The starting design was a 66-residue minibinder against 4-carboxymuconolactone decarboxylase. All structures and binding effects here are computed estimates and would need experimental confirmation.

Target sequence: MNDEQRYEQGITVRTEVLGEKHVGRSLENLNDFNADFQNFISRFAWGEVWSRPDMPRHTRSLVTIAVLLALGREDELRMHLRACFNNGVTKNDLKELILHCSLYAGLPAANAAMHMAEEVFADLGIAPQKLSEQQLSQEQMNQE

Starting binder sequence: SPLTAEEVVRRFQERRARRKREGGPVANVDPEEMDEEDLEALLKGMSPEEQERRREQFRRRDRTNY

Folding the sequences together gives this model.
């Protein structure tokens, strides 16, 4: 595979993972200063690493979110939280991931990610339902 | 088959143009598809503090590529 083929594969994978709207806007914004750097990102991140079949995209997306959560990379984390649904990640997967990360990255980072995920859900029109009074009573009994 | 950068851009631009031809509330515009015209329409009637918050959010969406 030559550099041009790797770039085209990279654009394809990047679009599938991050979404057509995000990538389309990024590519529309290419200029003579950023073009070589963006080409490198598309070949290296997307055409090489994300293109590898040995780790499914669902798993890659969860690993990516966990690392960004731990590093406090807010802008990147928000983008990957929006994008992960393209890779088969569910809200339940994110809940379990954030719970798990709290053990190894700390509760402050996990709490920030929990709130950011809720903001992303609202933006995407998939906000979780509030618990009813009956559900709240049942939660109290289960904790006893 | 592989997508070219030109095809991705063309699809994005056509989606945005179709949305603008069809109209609708700017509050329903996907933030990833919003342009400056959409932003200015959205900001009408907001407080100066809320306008600045929305402008910052709009600017920050371009800081991520991977």

The binder's first helix lay along a helical stretch of the target, with Ala5, Val8 and Val9 against target Leu27. Binder Arg11 and Arg15 paired with target Glu20, and binder Arg16 with target Glu28. In a loop, binder Asp30 and Glu32 met target Lys21, His22, Arg25 and Arg82. The binder's third helix and tail reached target Asp75, Met79, Ile41 and Trp46. This design was the first reference, the best so far, on which variants were built and against which they were compared.

## Variant 1

The predicted effect of p.Ser1Gly with p.Glu32Asp on binding was neutral, and the reference stood. Neither residue at the binder's N-terminus held a steady contact. In the loop, the shorter Asp32 still rested against target Lys21 and His22 but lost the hydrogen bond to His22 and both links to Arg25, apparently at little net cost.

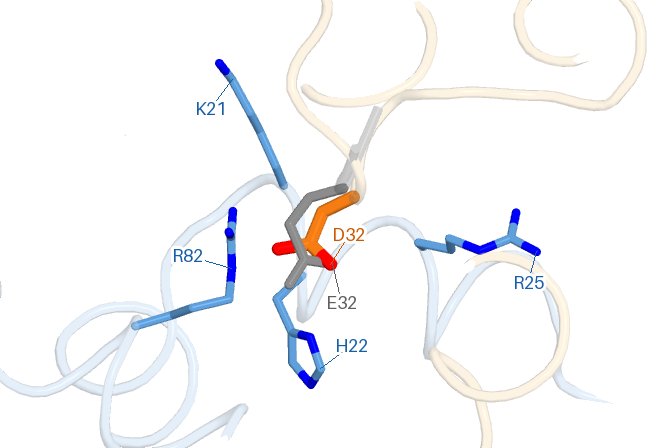
Position 32 in p.Glu32Asp (old side chain gray, new orange) with target Lys21, His22, Arg25 and Arg82 (blue). Dashes in these pictures mark polar contacts in a single prediction; the description keeps to bonds found in a majority of the models.

## Variant 2

Against the reference, p.Leu3Ile with p.Phe12Gln likely won on binding, and both were carried forward. Ile3 kept leucine's contacts with target Thr12 and Thr15. In helix 1, Phe12 had lain across target Lys21, Gly24, Arg25 and Glu28; Gln12 stayed against Gly24 and Glu28 and hydrogen-bonded to the Lys21 backbone. An amide may suit this polar patch, though neither mutation was tested alone. Binder Glu33 also gained a salt bridge to target Lys21, and binder Met34 a backbone hydrogen bond to target Arg25, which Glu32 released.

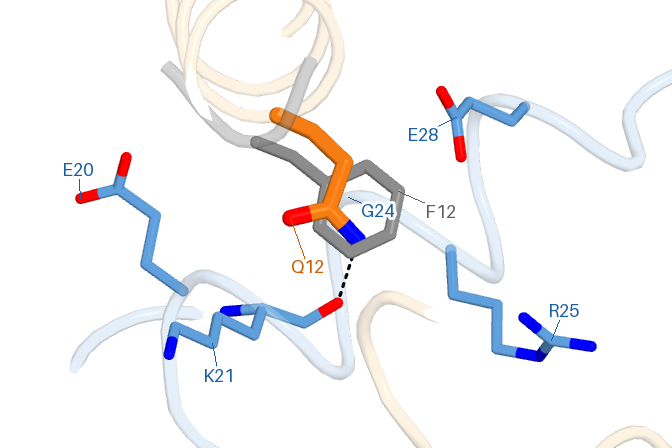
The p.Phe12Gln site with target Glu20, Lys21, Gly24, Arg25 and Glu28.

## Variant 3

Variant p.Arg11Glu was predicted to lower affinity and was set aside. Arg11, in helix 1, had formed a salt bridge with target Glu20, whereas glutamate found no steady partner. Replacing a complementary charge with a like one probably explained the loss.

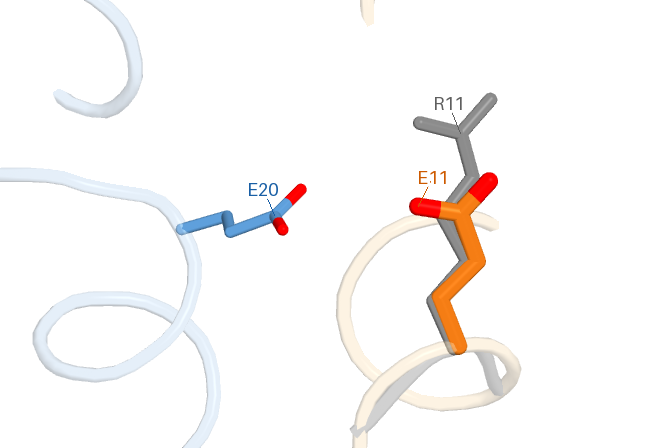
The p.Arg11Glu site with target Glu20.

## Variant 4

The computed effect of p.Ile3Pro with p.Glu32Gln was negative. Proline, which has no backbone NH, lost Ile3's hydrogen bond to target Thr12 and its contact with Thr15. The uncharged Gln32 left target His22 and hydrogen-bonded to Arg25. Either mutation could have been responsible, and neither was kept.

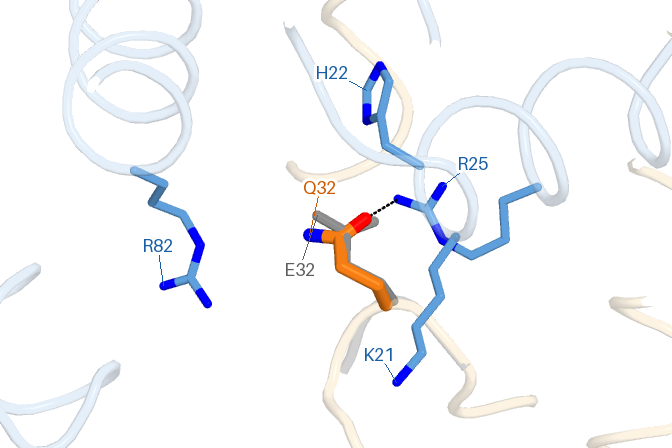
The p.Glu32Gln site with target Lys21, His22, Arg25 and Arg82.

## Variant 5

The pair p.Arg11Glu and p.Arg61Asp was expected to bind less well than the reference. Glu11 sat close to target Glu20, putting like charges where a salt bridge had been. In helix 3, Asp61 removed Arg61's unfavorable proximity to target Arg82 but only grazed His22. Any relief there seemed insufficient to offset the charge reversal at position 11.

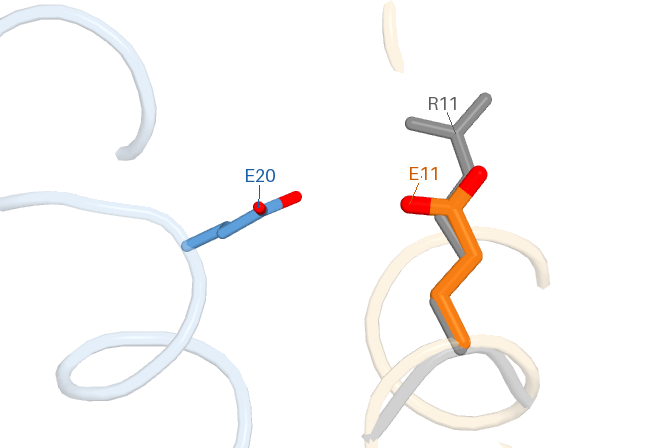
The p.Arg11Glu site with target Glu20.

## Variant 6

The combination of p.Ser1Leu and p.Arg11Phe was classed as affinity-lowering in the model. Leu1, like serine, only brushed target Thr12 and Glu16. Phe11 could not replace the salt bridge and made scant contact with target Glu20. Binder Glu32 regained its salt bridge to target Arg25 without rescuing the variant.

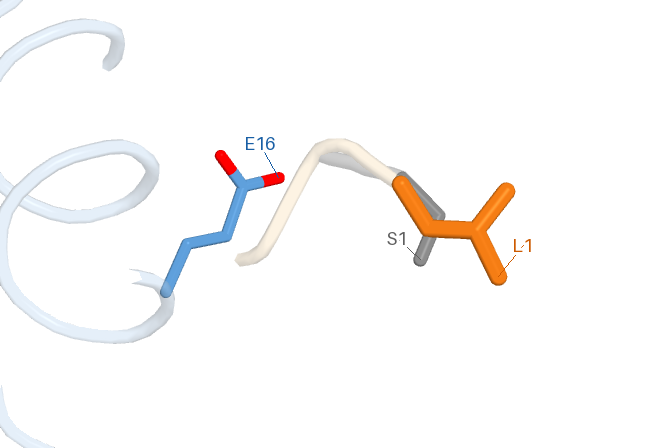
The p.Ser1Leu site with target Glu16.

## Variant 7

Together, p.Arg11Leu and p.Gln13Arg had a negative predicted effect on binding. Leu11 gave up the salt bridge to target Glu20, while Arg13 formed one with target Glu28, which Gln13 had hardly reached. Binder Arg16 already paired with Glu28, so a second partner may have added little. Acidic, aromatic and aliphatic replacements for Arg11 had now all appeared in losing variants, and the reference remained variant 2.

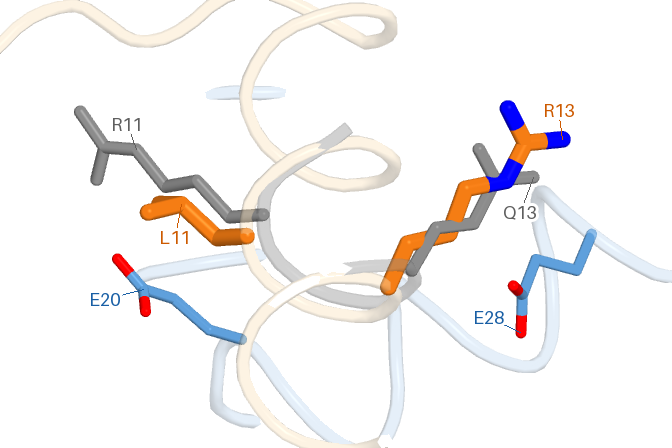
The p.Arg11Leu and p.Gln13Arg sites with target Glu20 and Glu28.

## Variant 8

Against the reference, p.Phe58Met likely won on binding and was adopted. Both side chains leaned from helix 3 onto target Arg25. Flexible methionine might fit the arginine's long side chain better than a rigid ring, but the unchanged contacts did not explain the gain.

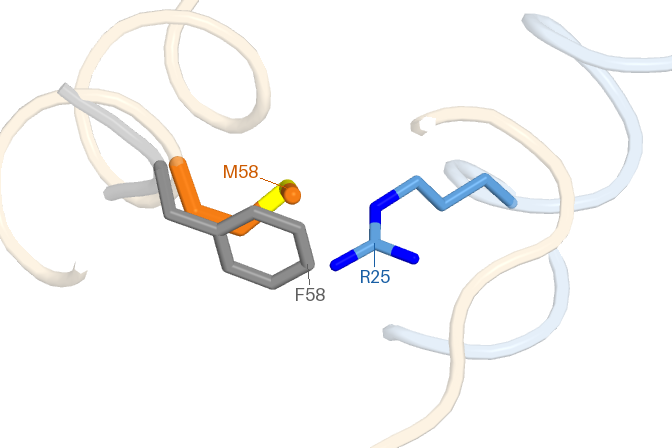
The p.Phe58Met site with target Arg25.

## Variant 9

Variant p.Glu32Leu was predicted to lower affinity sharply and was dropped. Glutamate had touched target Lys21 and hydrogen-bonded to His22; leucine settled against His22, Met79, Arg82 and Ala83. Binder Gln12 and Asp30 both lost their bonds to target Lys21. The new nonpolar contacts apparently came at the expense of the surrounding polar network.

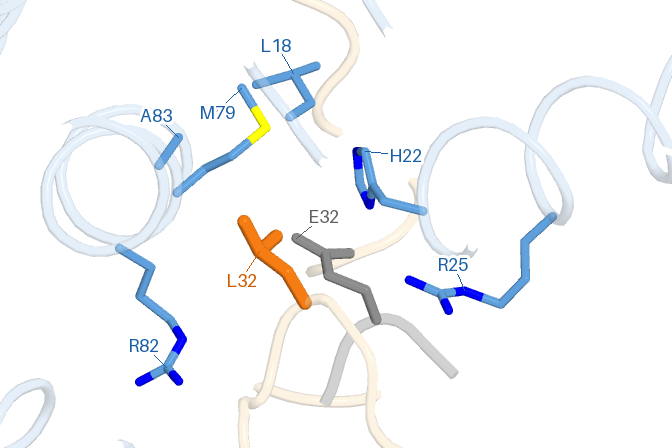
The p.Glu32Leu site, with the old binder laid onto the new pose, and target Leu18, His22, Arg25, Met79, Arg82 and Ala83.

## Variant 10

The modelled effect of p.Glu32Asp with p.Asn65Leu was positive, and this became the reference. Asp32 preserved glutamate's contacts with target Lys21 and His22, including the hydrogen bond. In the tail, Leu65 exchanged asparagine's hydrogen bonds to target Arg14 for packing against Gln38 and Ile41. Since Asp32 had featured in a tie in variant 1, leucine's nonpolar contact was the likelier source of the gain, though it was never isolated.

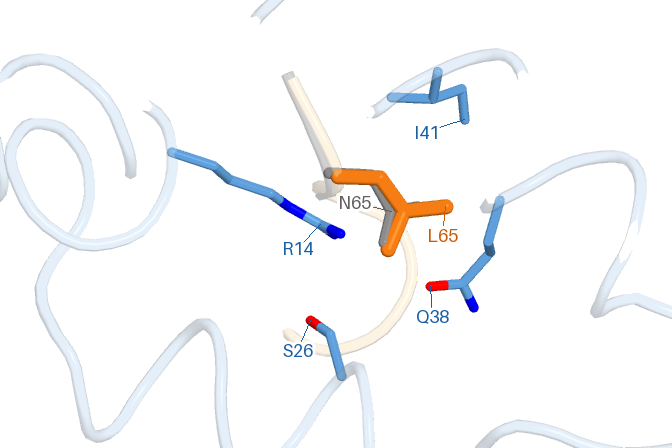
The p.Asn65Leu site with target Arg14, Ser26, Gln38 and Ile41.

## Variant 11

Against the reference, p.Pro31Asp with p.Thr64Phe likely lost by a wide margin on binding. Loop residue Pro31 had skimmed target Arg25, and aspartate made no steady contact. Thr64 had sat against target Asp75 and Met79, with a backbone hydrogen bond to His22; Phe64 lay against Gln38 instead, and the pose shifted. The ring may have been too bulky, or the loop may have needed proline's rigidity.

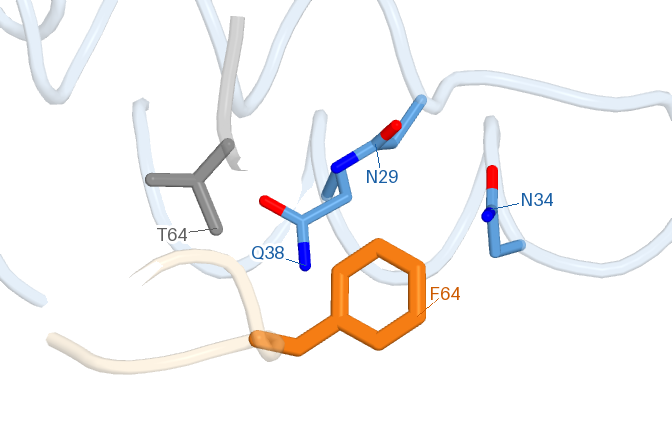
The p.Thr64Phe site, with the old binder laid onto the new pose, and target Asn29, Asn34 and Gln38.

## Variant 12

The pair p.Val9Gln and p.Arg15Phe was predicted to be strongly affinity-lowering. The complex could not be modelled reliably, so new contacts were unknown. In helix 1, Val9 had packed against target Leu27, and Arg15 had paired with Glu20 and touched Lys21. Making a nonpolar contact polar while removing a complementary charge plausibly undermined the helix's fit.

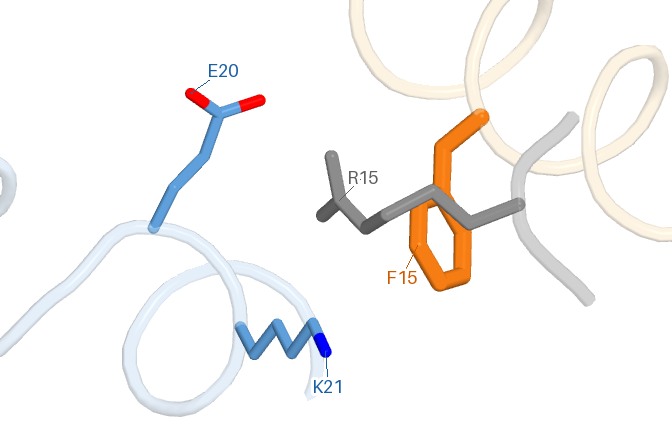
The p.Arg15Phe site, with the variant laid onto the earlier design's pose, and target Glu20 and Lys21.

## Variant 13

The computed effect of p.Arg60Phe with p.Thr64Val was negative. Phe60, in helix 3, still touched target Asp75 but lacked arginine's salt bridge to it. Val64, similar in size to threonine, kept its contacts and added target Glu76. The missing charge pair seemed the likelier cause, although placing valine beside acidic residues could also have contributed.

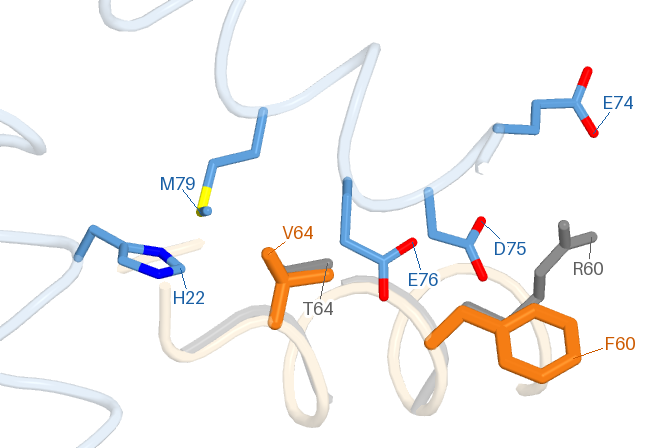
The p.Thr64Val and p.Arg60Phe sites with target His22, Glu74, Asp75, Glu76 and Met79.

## Variant 14

Against the reference, p.Asp30Tyr was expected to bind far less well. Asp30 had formed a salt bridge from the loop to target Lys21; with tyrosine, no dependable placement emerged. This single mutation suggested that the charge, the small size or both mattered here.

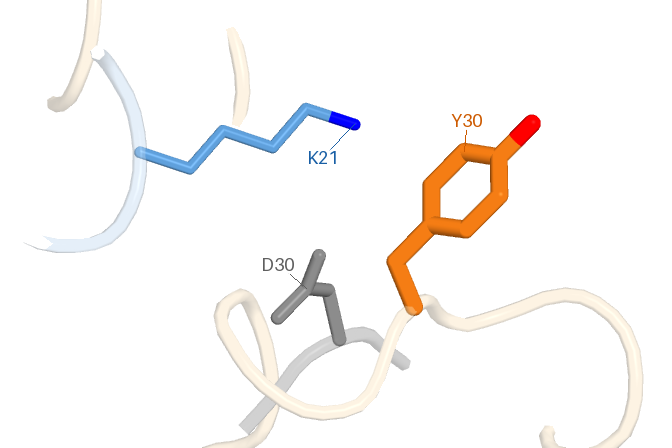
The p.Asp30Tyr site with target Lys21.

## Variant 15

Combining p.Val26Pro with p.Asp32Leu was modelled as strongly affinity-lowering. Loop position 26 had no steady target contact before or after. Leu32 traded aspartate's His22 hydrogen bond and Lys21 contact for packing among target Leu18, His22, Arg82 and Ala83. Binder Gln12, Asp30 and Glu33 all lost bonds to target Lys21. The resemblance to variant 9 pointed to leucine, without clearing proline.

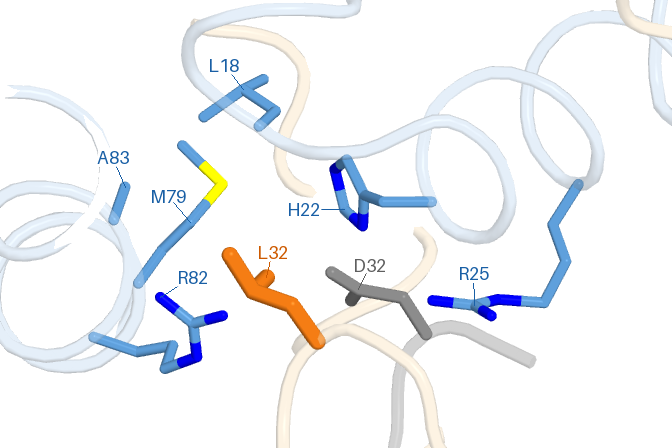
The p.Asp32Leu site, with the old binder laid onto the new pose, and target Leu18, His22, Arg25, Met79, Arg82 and Ala83.

## Variant 16

The predicted effect of p.Pro2Ser with p.Arg16Gly was strongly negative, and the binding arrangement could not be established. Pro2 had only brushed target Thr12, whereas Arg16 had paired with target Glu28. Glycine removed that charge and tends to destabilize helices, making it the more plausible cause.

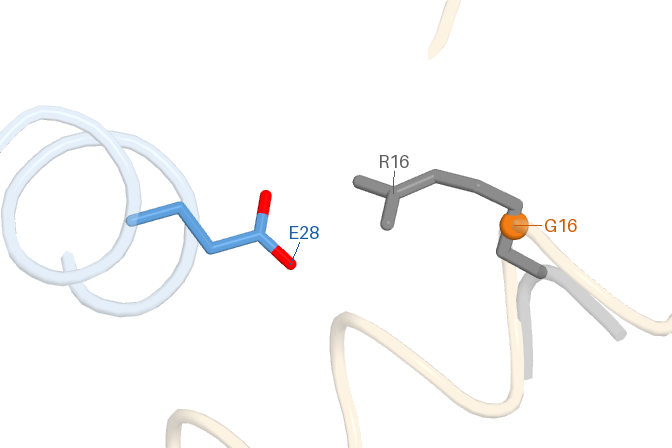
The p.Arg16Gly site with target Glu28.

## The final design

Variant 10 was the best overall, carrying p.Leu3Ile, p.Phe12Gln, p.Glu32Asp, p.Phe58Met and p.Asn65Leu. It had a confidently modelled interface and was predicted to bind far better than the start.

Final binder sequence: SPITAEEVVRRQQERRARRKREGGPVANVDPDEMDEEDLEALLKGMSPEEQERRREQMRRRDRTLY

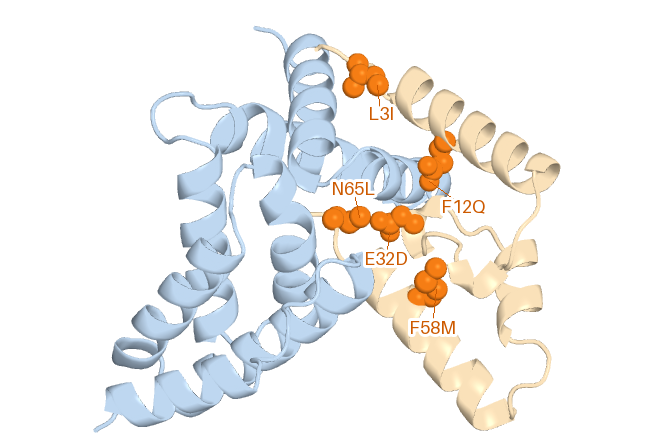
The final complex, with the target pale blue, the binder pale orange and side chains that differ from the start as orange spheres.

## What the predictions favored

The predictions favored complementary charges: binder arginines at 11 and 15 for target Glu20, at 16 for Glu28 and at 60 for Asp75. Target Lys21 and His22 were best served by acidic binder residues at 30, 32 and 33, with Gln12 bonding to the Lys21 backbone. Single mutations supported positions 11, 30 and 32; the other assignments rested on paired changes or contacts alone.

Nonpolar side chains suited specific places: binder Ala5, Val8 and Val9 at target Leu27, Met58 along target Arg25, and Leu65 and Tyr66 at target Ile41. Binder Ile3 and Thr64 combined packing with backbone hydrogen bonds.

The predictions argued against reversing the charge at binder position 11, putting leucine at 32 or tyrosine at 30, and, less directly, glycine at 16 or a bulky ring at 64. Every variant that replaced a salt-bridging arginine or aspartate with a hydrophobic residue was predicted to bind less well.